Client: The target is a DUF86 domain-containing protein from Anaerolineae: MNERDKTRLADMLDAARTAVAFTVGRTRESLDSDLMFTFAAVRAIEIVGEAAAQVSQPAREQLNHIPWHNIIGMRNRIVHEYMNVDNDIVWEVLTRNLPFLIRQLEKFNSETDDIEPS

The starting nanobody, numbered sequentially along its chain, is: QVQLQESGGGLVQAGSSLRLACAATGSRPSSYTVGWYRQAPGKQRGMVAIISARGRTFYADSVKGRFTISRDNAKNTVYLQMNSLKPEDTATYYCHAFRPRAGDETLDQRSYWGQGTQVTVSS

In silico complex, binder last:
Amino acid sequence: MNERDKTRLADMLDAARTAVAFTVGRTRESLDSDLMFTFAAVRAIEIVGEAAAQVSQPAREQLNHIPWHNIIGMRNRIVHEYMNVDNDIVWEVLTRNLPFLIRQLEKFNSETDDIEPS
Amino acid sequence: QVQLQESGGGLVQAGSSLRLACAATGSRPSSYTVGWYRQAPGKQRGMVAIISARGRTFYADSVKGRFTISRDNAKNTVYLQMNSLKPEDTATYYCHAFRPRAGDETLDQRSYWGQGTQVTVSS
């Protein structure tokens, strides 16, 4: 795995952890009532997808339990026409998909230290 | 485990500046996402600013352009520079450190809070 891939994986992990941190003290209904929370969460999700899109195909195959297509395309599933945000999908990403991604990246890192030092 | 200690709060006039500091001790404090949150009496605790372990920053719209979050990993300290303070900024400010762990059913098991520091802005 080359150094660019390691940097992109580190960026993915960092952004995913940040996005999940936005949920602290929040509920699904917070997305409907606090537009600032929603946009911050969507921005963090975009960063995950942007970093994922730059990971090489060989690195994606080495980490084949990560659903790369879905991770890269998350923003497009969340944002409808005229910047209308699907908050059910946002909440699912924050509470299910990103925790799963974090687990996969941490599992790989525990064996390699390739993403961040132990 | 990390422990967090806030400092730098006080009573100031509107238009003034303050710098809050959140000093962290414990295991690998630089690996945590750190945020500043604030709570006024009778209101819910709200996010002010967050800085990731790799230095990405996020701000509440109400403070954007006035507040700056930063981190100094050599000192294990996260700062909140608060400029152009308004009476509406009056609150207890809390530092929060968060680092999800693999294998947990929920990811906020590694969530730690400081005791808070009071910021009061008079008109």

Consultant: Every complex we discuss is a computed model, and every binding outcome is a prediction rather than a measurement.

Client: What does Ser52Thr do in the binder's CDR2?

Consultant: Predicted affinity decreases sharply. Ser52 hydrogen-bonds to target Asp14, whereas the mutant has no reliable binding pose. Threonine keeps the hydroxyl and adds only a methyl group, so the contacts don't explain so large a loss.

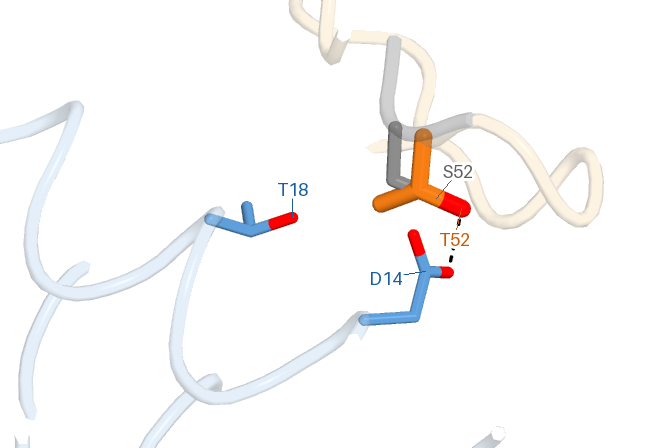
Ser52Thr beside target Asp14 and Thr18, with the old side chain gray, the new one orange and target residues blue. These views use one predicted model apiece and draw its polar contacts as dashes; a bond that most other predictions lack is treated as absent in the text.

Client: And Ser52Thr together with Thr33Ser in CDR1 and Arg99Leu in CDR3?

Consultant: Again predicted affinity decreases greatly. In the parent, Thr33 grazes target Arg17, Thr18 and Ala21, while Arg99 lies against Arg17 and forms a salt bridge with target Glu116. No convincing complex emerges, but Ser52Thr does that alone, so we learn little about the other swaps.

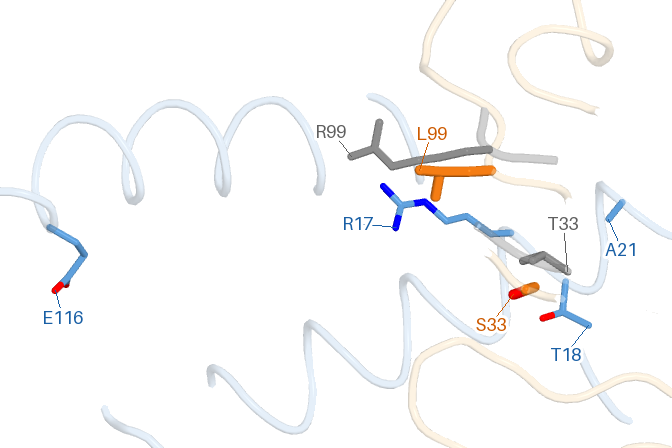
Arg99Leu and Thr33Ser with target Arg17, Thr18, Ala21 and Glu116.

Client: What about Thr33Lys alone?

Consultant: It brings a large decrease in predicted affinity, and the model cannot place the binder with confidence. A long, positive lysine probably fits poorly where the small threonine just brushes the target helix, especially with target Arg17 nearby.

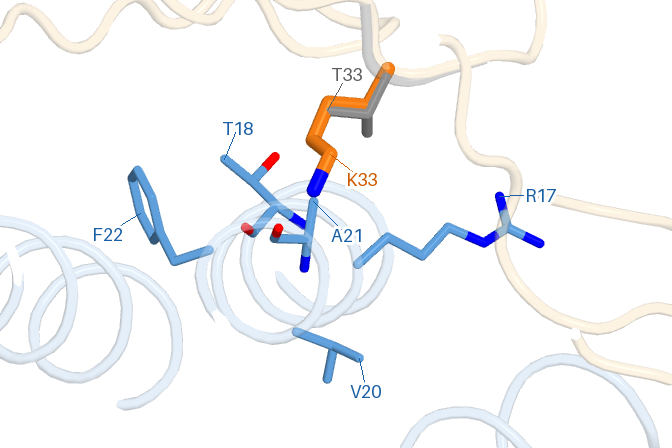
Thr33Lys laid onto the parent's pose, with target Arg17, Thr18, Val20, Ala21 and Phe22.

Client: How do Arg54Lys, Phe58Arg and Arg99His fare together?

Consultant: Predicted affinity decreases steeply. The parent's Arg54, in CDR2, forms a salt bridge with target Asp11, and Phe58 nestles against target Thr18, Phe22, Ala44 and Ile47. Putting a charge on that largely hydrophobic patch could be costly, but with several swaps and no dependable pose, the cause stays open.

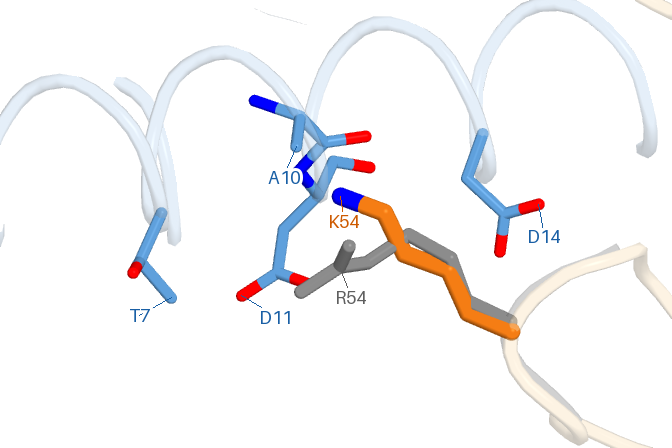
Arg54Lys laid onto the parent's pose, with target Thr7, Ala10, Asp11 and Asp14.

Client: What happens with Gln109Leu in CDR3?

Consultant: Predicted affinity decreases. Neither side chain keeps a steady contact with the target, but binder Ala102 loses its packing against target Arg103. The effect may be indirect, through the shape of the loop.

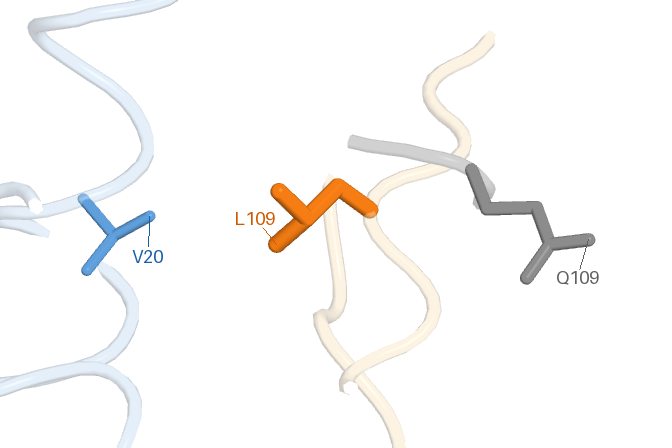
Gln109Leu with target Val20.

Client: And Arg54Tyr, Arg99Gln and Leu107Trp?

Consultant: The decrease in predicted affinity is large, and the pose becomes uncertain. Both arginines give up the charge needed for their salt bridges, to target Asp11 and Glu116. Tryptophan also adds bulk where binder Leu107 rests on target Pro99 and Ile102. Any of these might contribute.

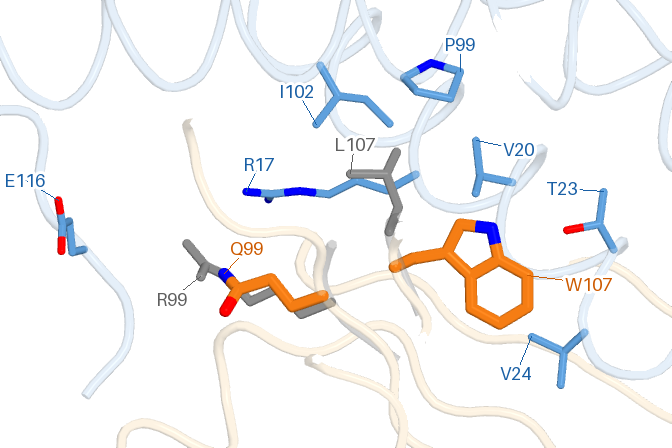
Leu107Trp and Arg99Gln with target Arg17, Val20, Val24, Pro99, Ile102 and Glu116.

Client: Suppose we combine Ser52Ala, Arg54Val and Arg99Tyr.

Consultant: Predicted affinity decreases heavily, with no trustworthy complex. Alanine cannot make the serine's hydrogen bond to target Asp14, and valine cannot pair with target Asp11. Stripping polar partners from these acids is a plausible cause, though the same mutant also removes the charge that pairs with target Glu116.

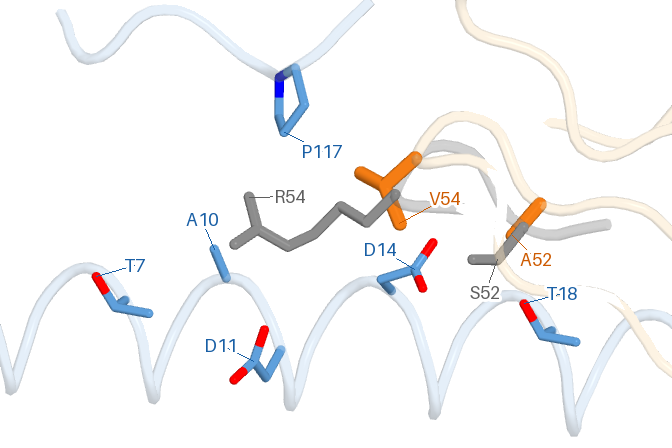
Arg54Val and Ser52Ala with target Thr7, Ala10, Asp11, Asp14 and Thr18.

Client: What of Ser52Thr with Arg56Phe in CDR2 and Pro100Val in CDR3?

Consultant: Predicted affinity increases greatly, and this mutant becomes the parent. Thr52 keeps the hydrogen bond to target Asp14 and adds packing on Thr18. Phe56 lies against target Ile47, as the arginine did, and also against Asp11. Val100 retains contact with target Arg17, reaches Ala21 and gains a backbone hydrogen bond to Arg17. Unlike proline, valine has a backbone NH and allows the loop more freedom.

Elsewhere, binder Met47 meets target Met36, the backbone of binder Thr57 bonds to target Arg43, and Phe58 reaches target Ala40, although CDR3 loses some packing on target Val20 and Val24. No single swap can take the credit, but Ser52Thr evidently depends on its company.

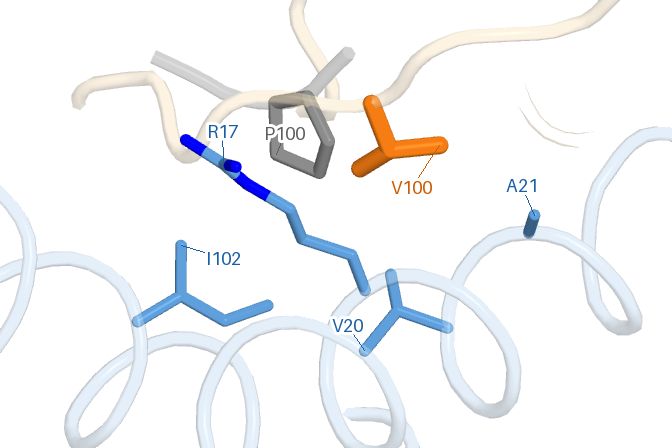
Pro100Val with target Arg17, Val20, Ala21 and Ile102.

Client: Next, what about Arg28Ser, Ala53Gly and Arg101Val?

Consultant: Predicted affinity is essentially unchanged, so the parent stays. Binder position 28, in CDR1, has no lasting contact either way, and position 101, in CDR3, only skims the target. Gly53 keeps the hydrogen bond to target Asp14, which comes from the backbone and needs no side chain.

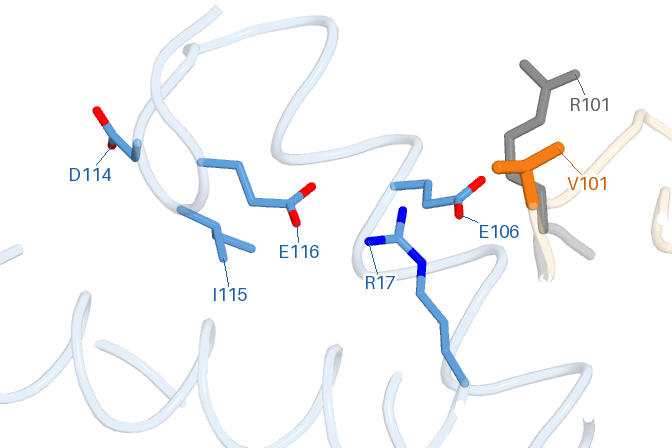
Arg101Val with target Arg17, Glu106 and Glu116.

Client: And Phe56Lys?

Consultant: A large decrease in predicted affinity follows, with no settled pose. Phe56 lies on target Asp11 and Ile47. Lysine might seem a good partner for the aspartate, but the result suggests that a broad ring covering the isoleucine is worth more than a positive charge.

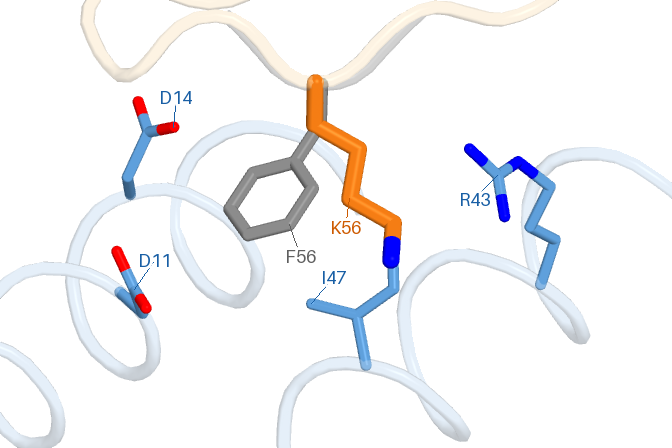
Phe56Lys laid onto the parent's pose, with target Asp11, Asp14, Arg43 and Ile47.

Client: What does Arg110Tyr do in CDR3?

Consultant: Predicted affinity increases, and the swap is carried forward. Neither residue touches the target consistently. However, the backbone of binder Thr106 gains a hydrogen bond to target Arg103, while binder Arg99 moves close to the like-charged target Arg17. Tyrosine may help by reshaping the loop, but the contacts give no direct explanation.

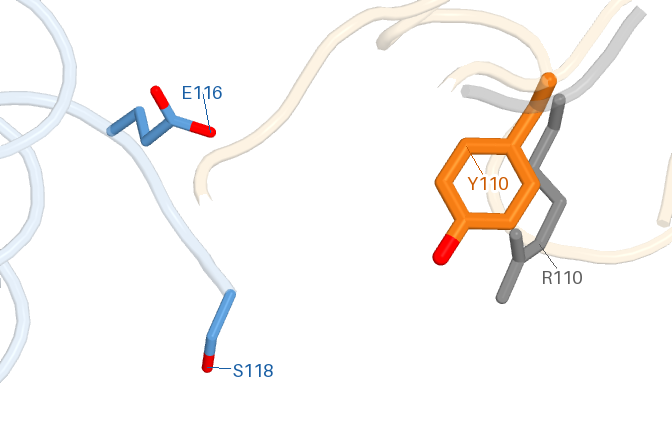
Arg110Tyr with target Glu116 and Ser118.

Client: How about Thr33Ser, Arg99Leu and Gln109Leu on this parent?

Consultant: Together they increase predicted affinity, and all are kept. Ser33 hydrogen-bonds to target Thr18, as Thr33 does in this parent. Leu99 gives up the salt bridge to target Glu116, but packs on Arg17 without repelling it, though binder Arg101 now sits near that charge. Leu109 takes over a contact that Gln109 has by now made with target Val24, a natural partner for a hydrophobic side chain.

Each swap appeared earlier in a losing mutant, Gln109Leu on its own, so the surrounding sequence seems to matter. Their separate contributions here are unknown.

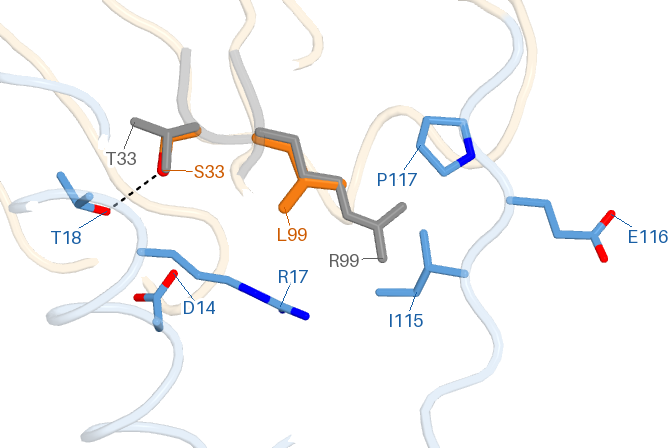
Arg99Leu and Thr33Ser with target Asp14, Arg17, Thr18 and Glu116.

Client: What comes of Arg54His, Phe58Met and Phe98Ile?

Consultant: Predicted affinity decreases by a wide margin. His54 makes a hydrogen bond to target Asp11 in place of the salt bridge. Met58 still touches target Phe22, Ala40 and Arg43, but loses Thr18 and Ala44. Ile98, in CDR3, keeps the contact with target Ala21. Binder Thr57 also lets go of target Arg43, and Leu107 of target Ile102. The weaker charge pairing and less complete packing are likely causes, though neither is isolated.

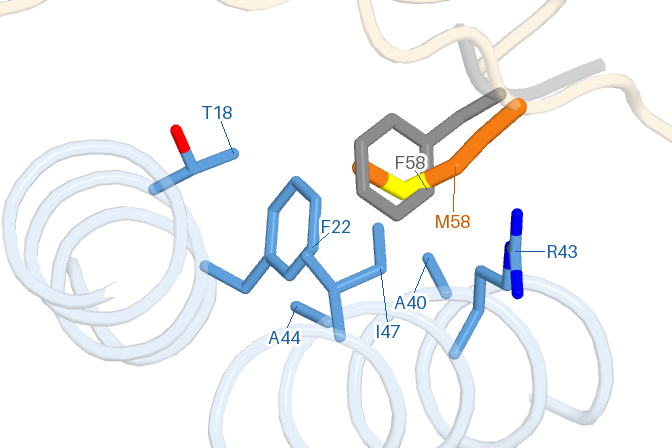
Phe58Met with target Thr18, Phe22, Ala40, Arg43, Ala44 and Ile47.

Client: And Ser33Arg?

Consultant: This sharply decreases predicted affinity and leaves no credible pose. Ser33 offers a small hydroxyl to target Thr18. As with lysine earlier, a long positive side chain probably finds too little room here.

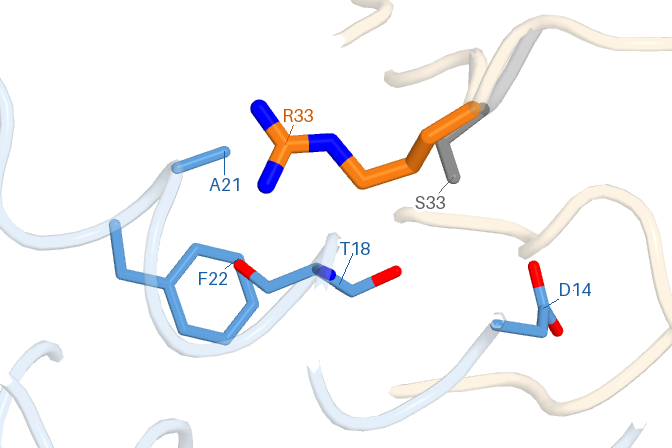
Ser33Arg laid onto the parent's pose, with target Asp14, Thr18, Ala21 and Phe22.

Client: What about Phe56Tyr, Thr106Tyr and Tyr110Phe?

Consultant: Predicted affinity holds about level, and the parent stays. Tyr56 keeps the ring's packing and adds a hydrogen bond to target Asp11. Binder Tyr106, in CDR3, retains its backbone bond to target Arg103, packs on target Pro99 and bonds to the backbone of target Thr95. Phe110 stays clear of the target. Meanwhile, binder Leu107 loses target Val20 and Ile102, which may offset the gains.

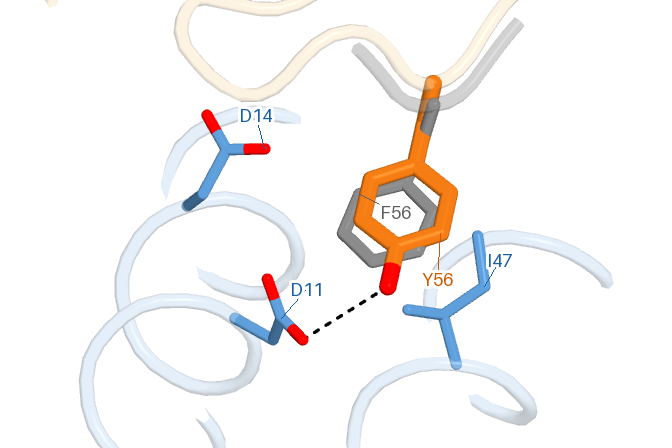
Phe56Tyr with target Asp11, Asp14 and Ile47.

Client: And Ser27Ala, Gly103Asn and Glu105Ala?

Consultant: There is little change in predicted affinity, so these are not kept. Binder position 27, in CDR1, makes no steady contact before or after. In CDR3, positions 103 and 105 lose their backbone hydrogen bonds to target Arg103, and Leu107 slips off target Val20. Those contacts appear dispensable in this combination.

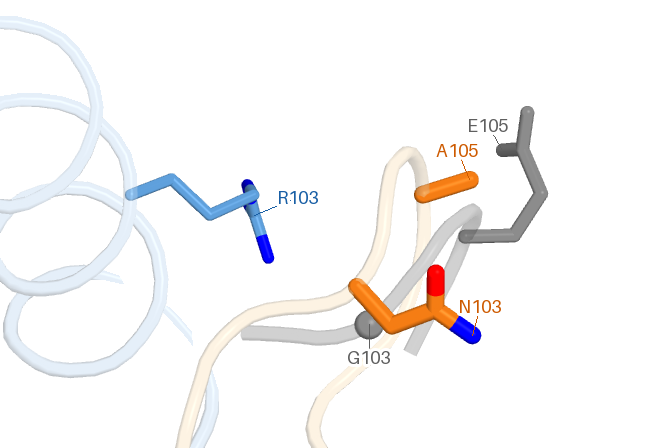
Glu105Ala and Gly103Asn with target Arg103.

Client: What do Thr52Ile, Arg101Leu and Glu105Asp give?

Consultant: They decrease predicted affinity. Ile52 packs on target Asp14, Ala15 and Thr18, but has no hydroxyl to bond with Asp14. Leu101 removes a positive charge near target Arg17 and makes only glancing contact, while Asp105 keeps the backbone bond to target Arg103. The lost hydrogen bond is the likeliest cause, although it is not tested alone.

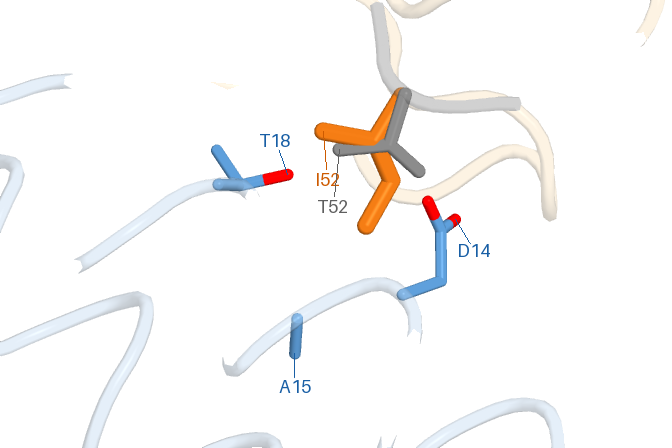
Thr52Ile with target Asp14, Ala15 and Thr18.

Client: Which design comes out best overall?

Consultant: The one carrying Thr33Ser, Ser52Thr, Arg56Phe, Arg99Leu, Pro100Val, Gln109Leu and Arg110Tyr. Its predicted affinity is far above that of the start, and its interface is modelled with confidence.

Its sequence is: QVQLQESGGGLVQAGSSLRLACAATGSRPSSYSVGWYRQAPGKQRGMVAIITARGFTFYADSVKGRFTISRDNAKNTVYLQMNSLKPEDTATYYCHAFLVRAGDETLDLYSYWGQGTQVTVSS

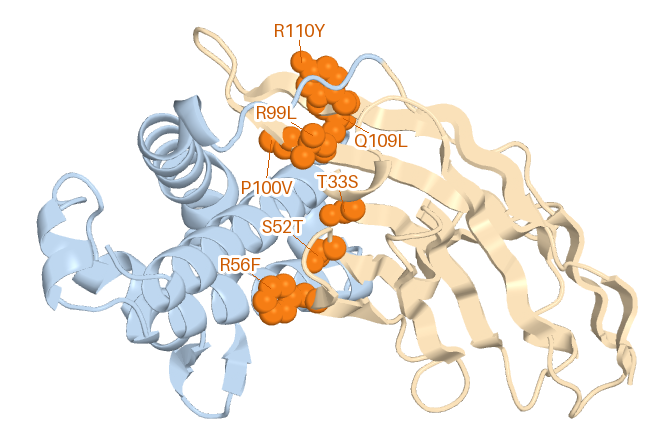
The whole final complex, with the target pale blue, the binder pale orange and the side chains that differ from the start as orange spheres.

Client: So what does this target want from a binder?

Consultant: The predictions favor a CDR2 that pairs polar groups with the target's acids and lays rings on the hydrophobic surface beside them. That means a hydroxyl at binder position 52 for target Asp14, arginine at 54 for Asp11, an aromatic at 56 over Ile47, and phenylalanine at 58 against Thr18, Phe22, Ala40 and Ala44. In CDR1, position 33 suits a small hydroxyl side chain facing target Thr18.

In CDR3, they favor hydrophobic side chains: Leu99 and Val100 along target Arg17, Phe98 on Ala21, Leu107 against Val20, Pro99 and Ile102, and Leu109 on Val24. An aromatic at binder position 110 seems to help indirectly.

The clearest things to avoid are long positive side chains at binder position 33 and lysine at 56. Every mutant that replaces Arg54 or Phe58, or removes the hydroxyl at 52, also loses predicted affinity, though always alongside other swaps. Much of this evidence comes from combinations, and a swap disfavored in one parent can be part of a gain in another.